# Shaping a nanobody against nephrocystin 1

Nephrocystin 1 target sequence: MLARRQRDPLQALRRRNQELKQQVDSLLSESQLKEALEPNKRQHIYQRCIQLKQAIDENKNALQKLSKADESAPVANYNQRKEEEHTLLDKLTQQLQGLAVTISRENITEYASFLPFFFLF

Starting nanobody sequence: QVQLVESGGGLVQPGGSLRLSCVASGFSSSSIFLSGWGWFRQAPGKEREGLSRISDSYKATTSYSDSVKGRFTISRDNAKNTVYLQMNSLKPEDTAVYYCAREGIGIISGLEQYYWGQGTQVTVSS

Folding the sequences together gives this model.
Amino acid sequence: MLARRQRDPLQALRRRNQELKQQVDSLLSESQLKEALEPNKRQHIYQRCIQLKQAIDENKNALQKLSKADESAPVANYNQRKEEEHTLLDKLTQQLQGLAVTISRENITEYASFLPFFFLF
Amino acid sequence: QVQLVESGGGLVQPGGSLRLSCVASGFSSSSIFLSGWGWFRQAPGKEREGLSRISDSYKATTSYSDSVKGRFTISRDNAKNTVYLQMNSLKPEDTAVYYCAREGIGIISGLEQYYWGQGTQVTVSS
Repeated sequence: MLARRQRDPLQALRRRNQELKQQVDSLLSESQLKEALEPNKRQHIYQRCIQLKQAIDENKNALQKLSKADESAPVANYNQRKEEEHTLLDKLTQQLQGLAVTISRENITEYASFLPFFFLF
Repeated sequence: QVQLVESGGGLVQPGGSLRLSCVASGFSSSSIFLSGWGWFRQAPGKEREGLSRISDSYKATTSYSDSVKGRFTISRDNAKNTVYLQMNSLKPEDTAVYYCAREGIGIISGLEQYYWGQGTQVTVSS
């Protein structure tokens, strides 16, 4: 789509983020099943978590570059939509982080100590 | 190998200012969820004290201990893997070794990981 190249990058990233959200939701649902405690299932979940984290990081970088390239475009709705995509990616990151904590062998005590140490500030 | 290096410490008179920097290197993006940065200090004979934190989220959130709120400002540039601490209105009781920390959670271990610098001395004295 040569005629729409400058407008399509944000829309393409939004579609990719929605696909990532669906994949994260699916992984989270799979991880709640009793079978997820099996070693082979846990290894699969960790591998998928790594893949999704890498994809999320790629989209964060792409969105940051888009923000820099388009700062001269004074469209408030455009900036709001970029911010919404950043917020979604942060949420997906937090969900995957929580998954990694939950499916490790460590109990609730380690999860509590894993909360940002700044809760005591 | 993960390494954090602080700089900007030194001797300063009461009421003065210093700006600390901390550069991180050696992180593998596939092994850890990086989540934030922190500044800490330790005076002789005292326990290490948390001073400030800044998150990695897009809208960076910051927090400060009561002992430094209003005088110290944390900021970051994650593209440069760097965190800063602007210290104003310094007092003799701010004398300590200052440490930066990089905060994350290991993907496979699920464990909280903190990476510490070696520290930089700040001395506030006339």

The site combined helical surfaces (target Q43 to D57 and E83 to R105) with a phenylalanine-rich loop (target F114 to F121). Initially, binder F33 in CDR1 lay against the helices, while Y58 and K59 in CDR2 met target E83. In CDR3, I105 touched target Q97, and I107 touched target I50 and K53. Binder R53 and Y114 reached the loop. Numbering is sequential along each chain.

Every structure and binding outcome here came from computation rather than experiment. Each mutant was built from the incumbent, the best design up to that point.

## 1. G106V and I108E

G106V with I108E was evaluated for its effect on binding, and the prediction was favorable. In CDR3, E108 rested against target Y46, whereas I108 had made a backbone hydrogen bond to it. V106 gave up glycine's faint touch on target A100, and binder I107 left target K53. These contacts did not explain the gain. The mutant became the incumbent.

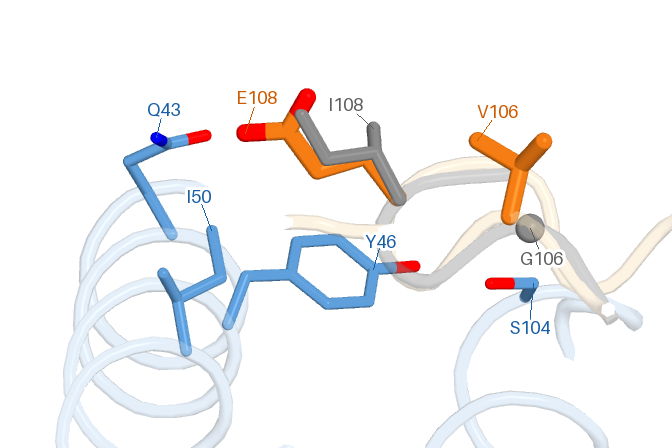
I108E and G106V are shown with old side chains in gray, new ones in orange, and target Q43, Y46, I50 and S104 in blue. Dashes in these pictures mark polar contacts in a single prediction; the text counts only contacts that most of the models share.

## 2. I105L, I107L and E108P

Once I105L, I107L and E108P were in CDR3, predicted affinity was far lower. Binder I105 had contacted target Q97, I107 had covered target C49, I50 and A100, and E108 had met target Y46. No reliable complex emerged. Leucine's different branching or proline's backbone constraint may have spoiled the fit.

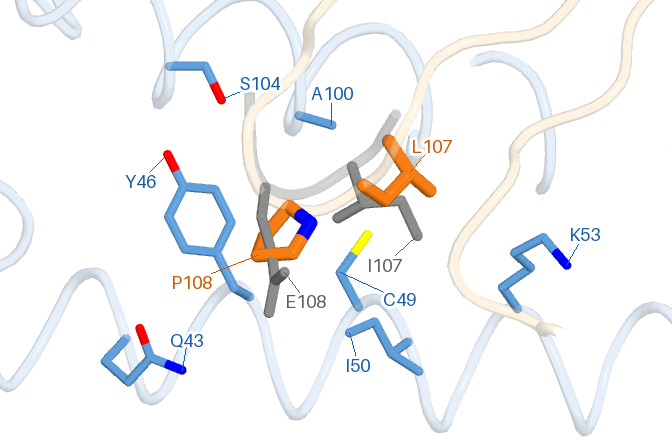
I107L and E108P are overlaid on the incumbent's pose near target Y46, C49 and I50.

## 3. S57R, Y58A and I107F

The S57R, Y58A and I107F mutant was expected to bind far less avidly than the incumbent. Its placement was uncertain. In CDR2, alanine removed the ring that had lain on target E83 and H86, while arginine replaced a serine grazing target D90. Either change, or the added bulk at binder position 107, could have been responsible.

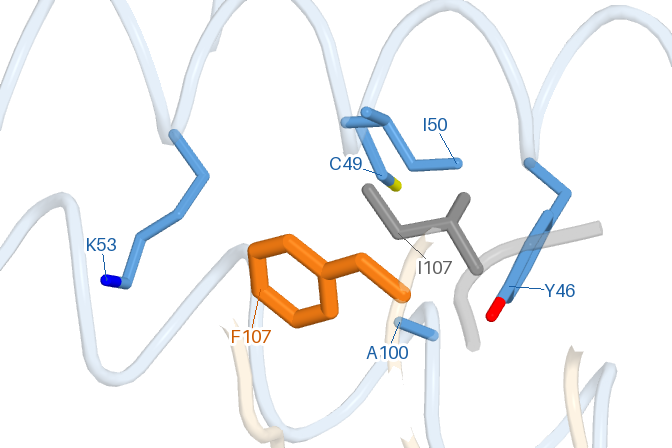
I107F is shown with target C49, I50 and A100.

## 4. I32V and F33Y

Predicted affinity for the I32V and F33Y mutant fell sharply, and no dependable binding mode remained. In CDR1, I32 had made a backbone hydrogen bond to target K53, and F33 had nestled among target C49, K53, T93, L96 and Q97. Tyrosine's hydroxyl may have been hard to bury there, although the shorter valine could also have contributed.

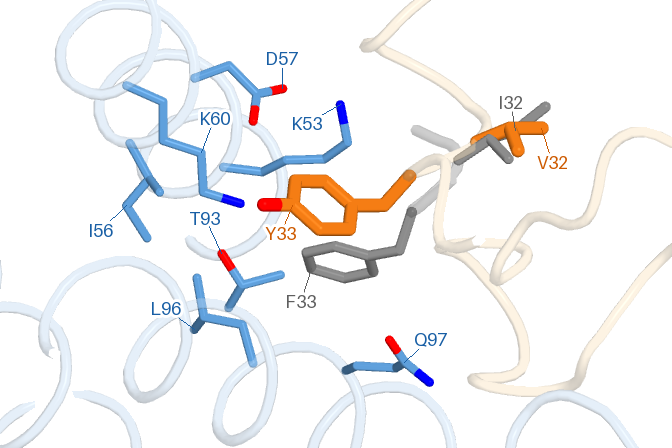
F33Y and I32V are overlaid on the incumbent's pose near target K53, T93 and L96.

## 5. S35P and L111E

S35P with L111E brought a predicted gain in affinity. P35 in CDR1 only brushed target Q97, as serine had, and CDR3 position 111 still lacked a stable contact. Binder Y114 gained target F118, while binder K59 lost its packing against target E83. The benefit may have been indirect, with proline stiffening CDR1 or glutamate suiting a solvent-facing position. Both mutations were carried forward.

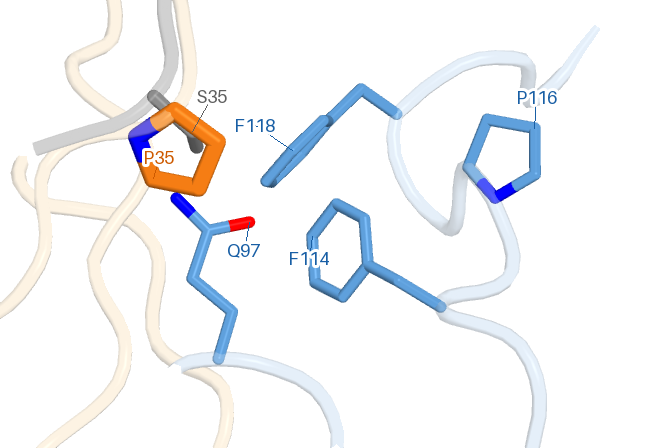
S35P is shown with target Q97, F114, P116 and F118.

## 6. S30Y and I107L

S30Y with I107L severely compromised predicted affinity. In CDR1, S30 had skimmed target I50, K53 and Q54, while binder I107 had rested on target C49 and I50. The mutant could not be placed reliably, so crowding by tyrosine and a poor leucine fit both remained plausible.

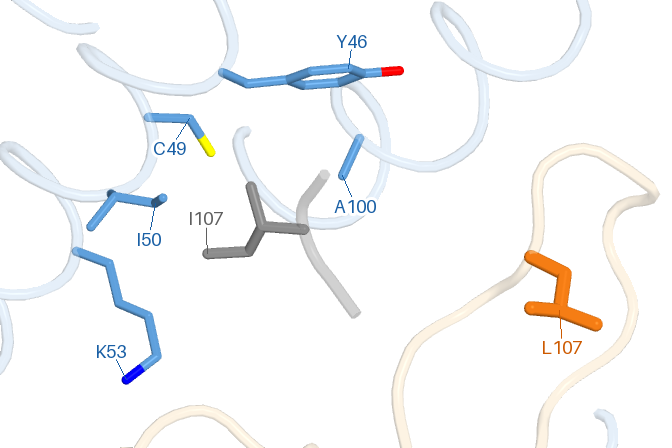
I107L is overlaid on the incumbent's pose near target C49 and I50.

## 7. S57T and I107F

S57T with I107F was assessed for binding, and the computed verdict was strongly unfavorable. Binder T57 settled against target D90, which serine had only grazed. Binder F107 retained target C49 and I50 and added Y46 and A100, but binder F33 lost target C49. The larger ring may have won its contacts at a neighbor's expense.

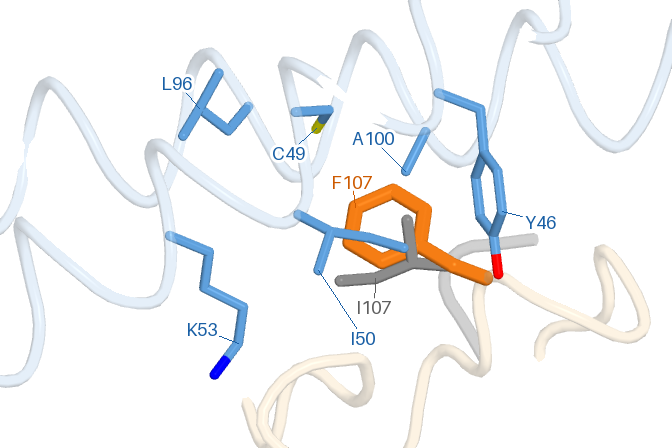
I107F is shown with target Y46, C49, I50 and A100.

## 8. P35K and I107W

With P35K and I107W in the sequence, modelled affinity was much lower, and the complex was poorly defined. Lysine replaced the rigid proline near target Q97, and tryptophan replaced the isoleucine on target C49 and I50. A looser CDR1 or an oversized CDR3 side chain could account for the loss.

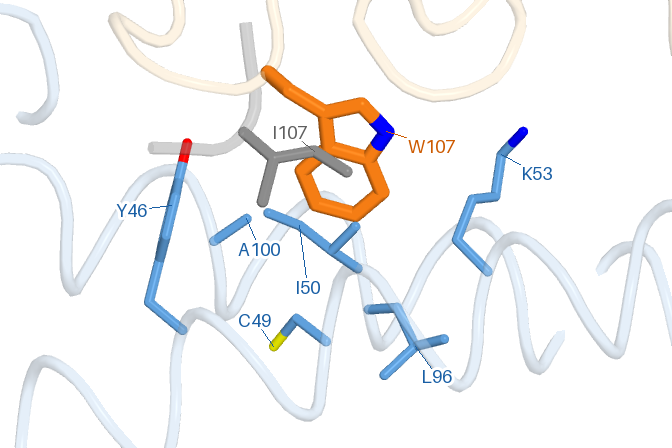
I107W is shown with target C49, I50 and L96.

## 9. E108R, S109T and Q113M

The E108R, S109T and Q113M mutant was predicted to bind more avidly than the incumbent. In CDR3, position 108 switched from target Y46 to I50, a plausible partner for arginine's long aliphatic stem. T109 kept the backbone hydrogen bond to target S104, and M113 lightly touched target F117 and F118, where glutamine had made no lasting contact.

Elsewhere, binder S29 gained a backbone hydrogen bond to target K53, binder R53 reached target F121, and binder I105 reached target F118, though binder S31 left target I50. Fuller coverage of the aromatic loop may have helped. All three mutations were kept.

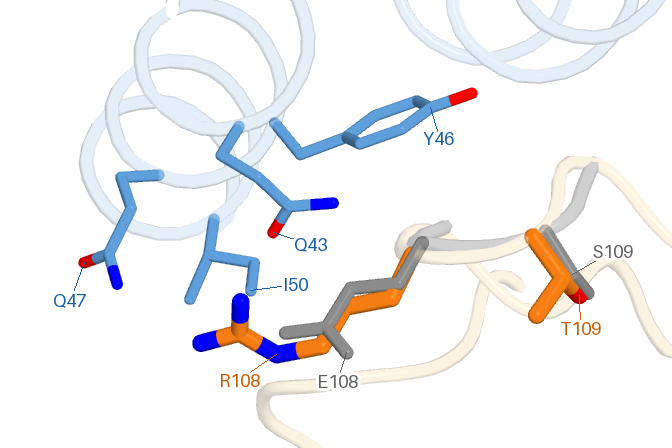
E108R and S109T are shown with target Y46, Q47 and I50.

## 10. E103Y and I107N

Predicted affinity for the E103Y and I107N mutant dropped steeply, with no trustworthy pose. In CDR3, E103 had leaned on target F118, and I107 on target C49 and I50. Polar asparagine probably suited that nonpolar patch poorly, but its effect was not separated from tyrosine's.

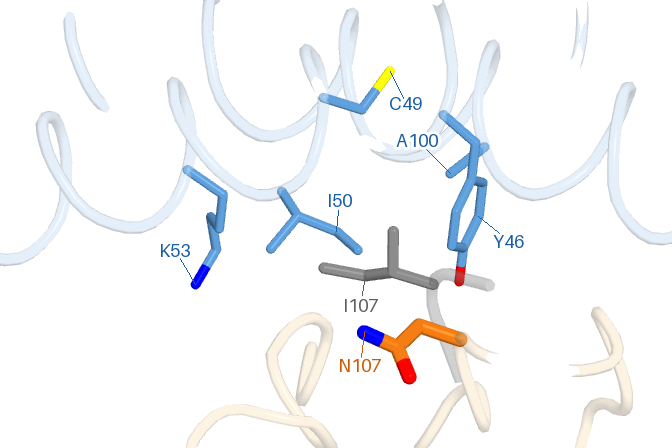
I107N is shown with target C49, I50 and A100.

## 11. P35S, K59P and M113E

P35S, K59P and M113E gave a large predicted loss of affinity and left the binding mode unresolved. Binder P35 had by now rested on target F118, K59 had formed a salt bridge with target E83, and M113 had skirted the target's aromatic loop. Losing the charge pair, altering backbone flexibility or placing a carboxylate near phenylalanines could each have hurt.

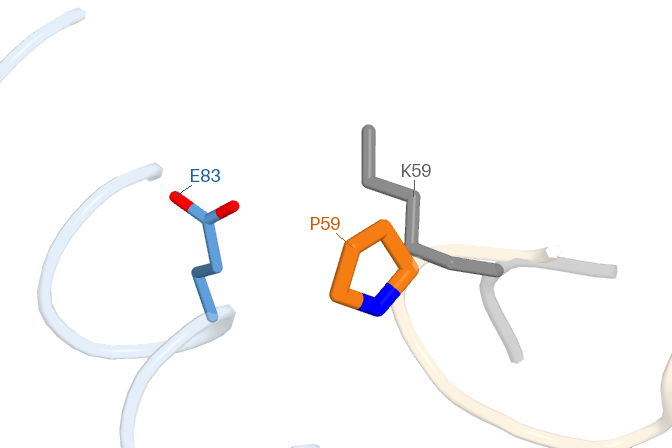
K59P is shown with target E83.

## 12. F33L, E103M and E112Q

F33L, E103M and E112Q together compromised predicted affinity. Binder L33 kept target K53, L96 and Q97 but lost C49 and T93. M103 loosened the contact with target F118, which binder I105 lost.

In CDR3, E112 had lain against target V101, F117 and F118, with a salt bridge to target R105 and a hydrogen bond to the F117 backbone. Neutral Q112 merely grazed target V101 and P116, suggesting that the charge had helped organize this network.

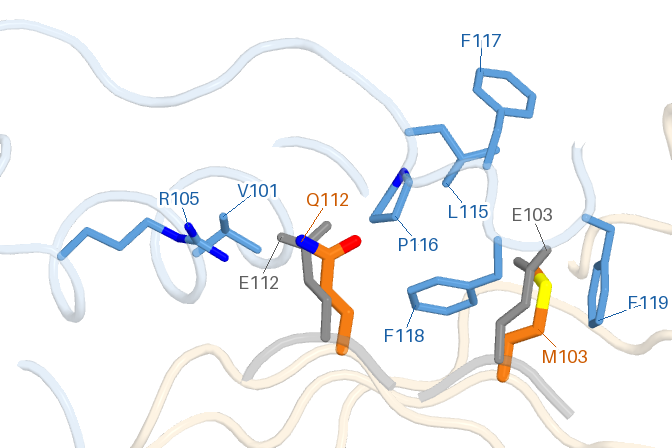
E112Q and E103M are shown with target V101, R105, F117 and F118.

## 13. G38I, R108S and G110F

G38I, R108S and G110F were evaluated together, and the binding prediction was highly unfavorable. Binder position 38 made no stable target contact before or after, and S108 traded target I50 for a faint touch on Y46. In CDR3, G110 had skimmed target A100, V101 and S104; its replacement pressed on target Y46, A100 and I103 and made a backbone hydrogen bond to S104.

However, binder T109 lost its own bond to target S104, and binder Y114 left target F118. Filling either glycine's space may have distorted CDR3.

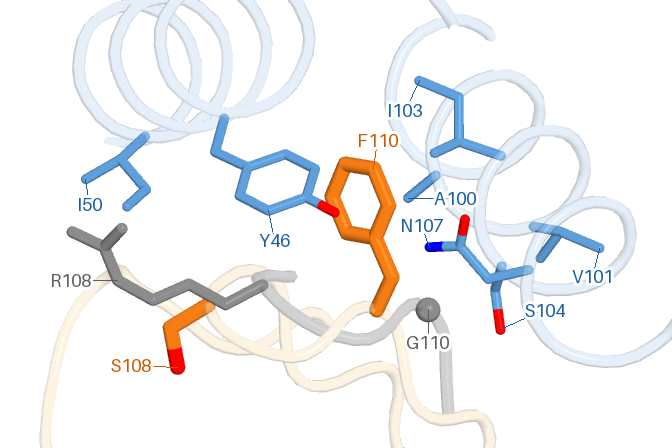
G110F and R108S are shown with target Y46, A100, I103 and S104.

## 14. I32E and I105T

Once I32E and I105T were introduced, expected affinity was lower. Binder E32 turned a marginal contact with target K53 into a backbone hydrogen bond. Binder I105 had spanned target Q97, V101, F114 and F118, whereas threonine kept only Q97, adding a hydrogen bond to it. Binder Y114 also lost target F118. The new polar bonds apparently did not repay the lost hydrophobic contact.

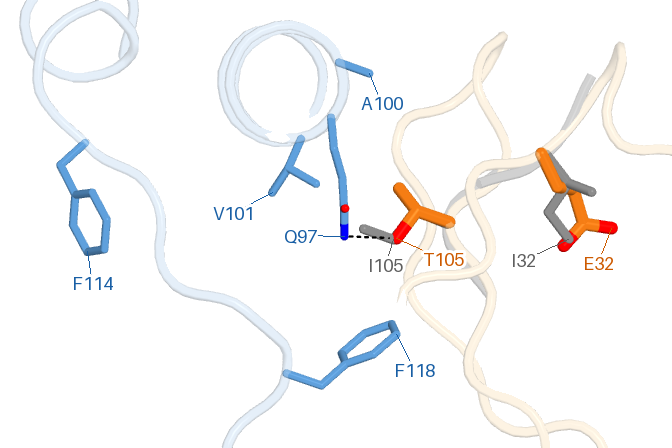
I105T and I32E are shown with target Q97, V101, F114 and F118.

## 15. I107L and R108P

The I107L and R108P mutant was expected to bind much less avidly than the incumbent, and no convincing complex was found. Both original residues had contacted target I50, with binder I107 also covering target C49. Altered branching, a constrained backbone or both may have disrupted this stretch of CDR3.

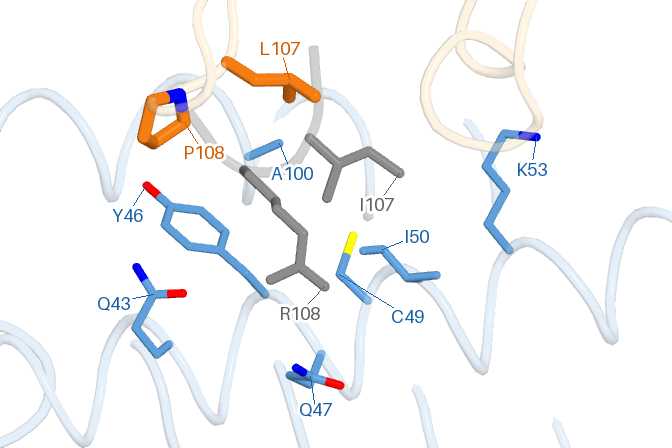
I107L and R108P are overlaid on the incumbent's pose near target Y46, C49 and I50.

## 16. E103N and I107F

Predicted affinity for the E103N and I107F mutant went far down, and its orientation was uncertain. Asparagine shortened and neutralized the side chain beside target F118, while phenylalanine enlarged the one on target C49 and I50. The result echoed the earlier I107F mutants without isolating that mutation.

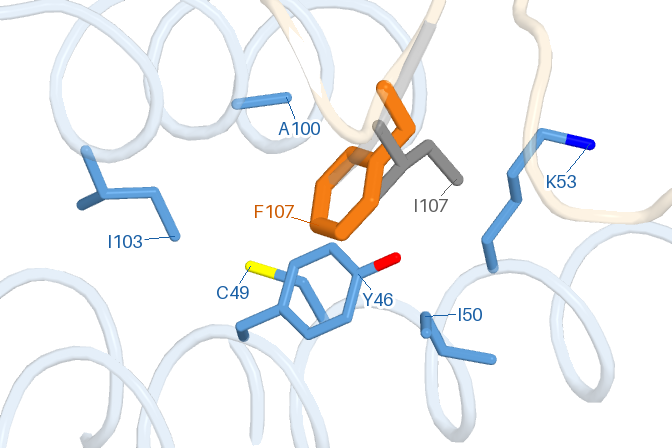
I107F is shown with target Y46, C49, I50 and I103.

## 17. G110L, E111R and E112L

G110L, E111R and E112L produced a large predicted loss of affinity, and the pose shifted. Binder L110 lodged against target Y46, A100 and I103, and the previously unengaged position 111 formed a salt bridge with target E110. Binder L112 contacted only target F114, forfeiting glutamate's network around target R105 and F117.

Binder I105 lost target V101 and F118, and binder T109 lost its bond to target S104. The new contacts seemed poor substitutes for the old.

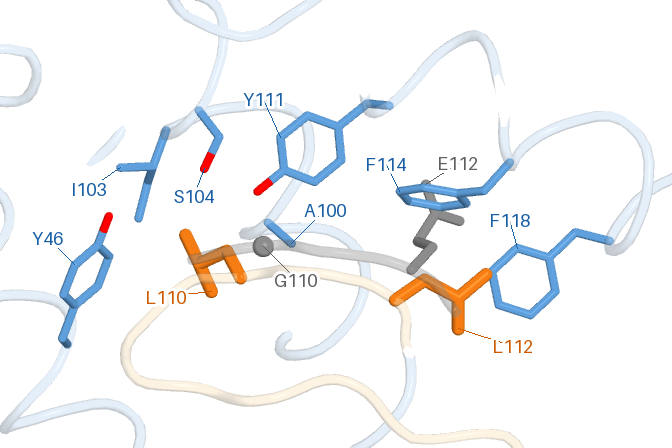
E112L and G110L are shown with target Y46, A100, I103 and F114.

## 18. R53V and I105H

R53V with I105H severely compromised predicted affinity, leaving no well-defined complex. In CDR2, R53 had lain along target F118 and F121 and hydrogen-bonded to the F118 backbone. Valine lacked that reach and donor group, while polar histidine may have fitted poorly among target V101, F114 and F118, where binder I105 had sat.

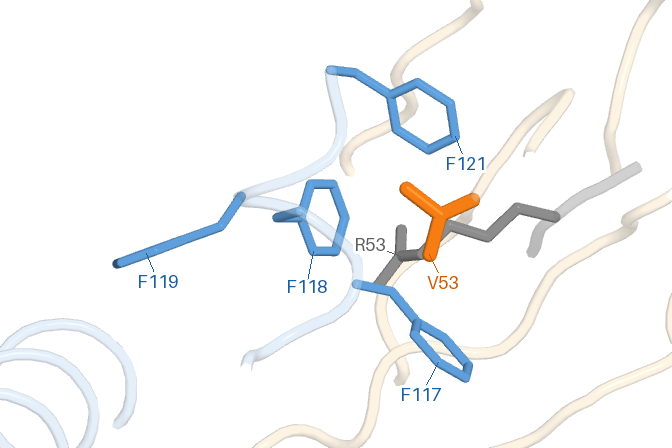
R53V is shown with target F117, F118, F119 and F121.

## The final design and what the target favored

The best design was mutant 9, predicted to bind far better than the start and modelled with a confident interface. Relative to the start, it carried S35P, G106V, I108R, S109T, L111E and Q113M.

Final nanobody sequence: QVQLVESGGGLVQPGGSLRLSCVASGFSSSSIFLPGWGWFRQAPGKEREGLSRISDSYKATTSYSDSVKGRFTISRDNAKNTVYLQMNSLKPEDTAVYYCAREGIVIRTGEEMYYWGQGTQVTVSS

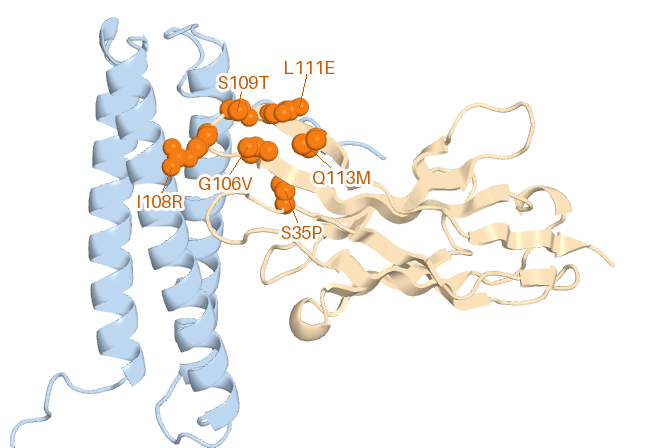
The final complex is shown with the target in pale blue, the binder in pale orange and the mutated side chains as orange spheres.

The predictions favored closely fitted hydrophobic side chains: binder F33 between target C49 and L96, binder I105 linking target V101 to the aromatic loop, and binder I107 on target C49 and I50. Every mutant replacing I107 fared far worse, although each carried other changes.

Around this core, they favored binder E112 paired with target R105, binder K59 paired with target E83, and binder Y58 on target H86. Binder P35, R53, E103 and Y114 surrounded target F118, while binder R108 lay on target I50 and T109 bonded through the backbone to target S104.

The predictions argued against leucine, aromatics or asparagine at binder position 107, polar residues at 105, proline at 108, bulk at 110 and loss of the acid at 112. Because mutations always came in groups, these preferences remained inferences. Repeatedly, new contacts failed to improve predicted binding when they came at the cost of the core.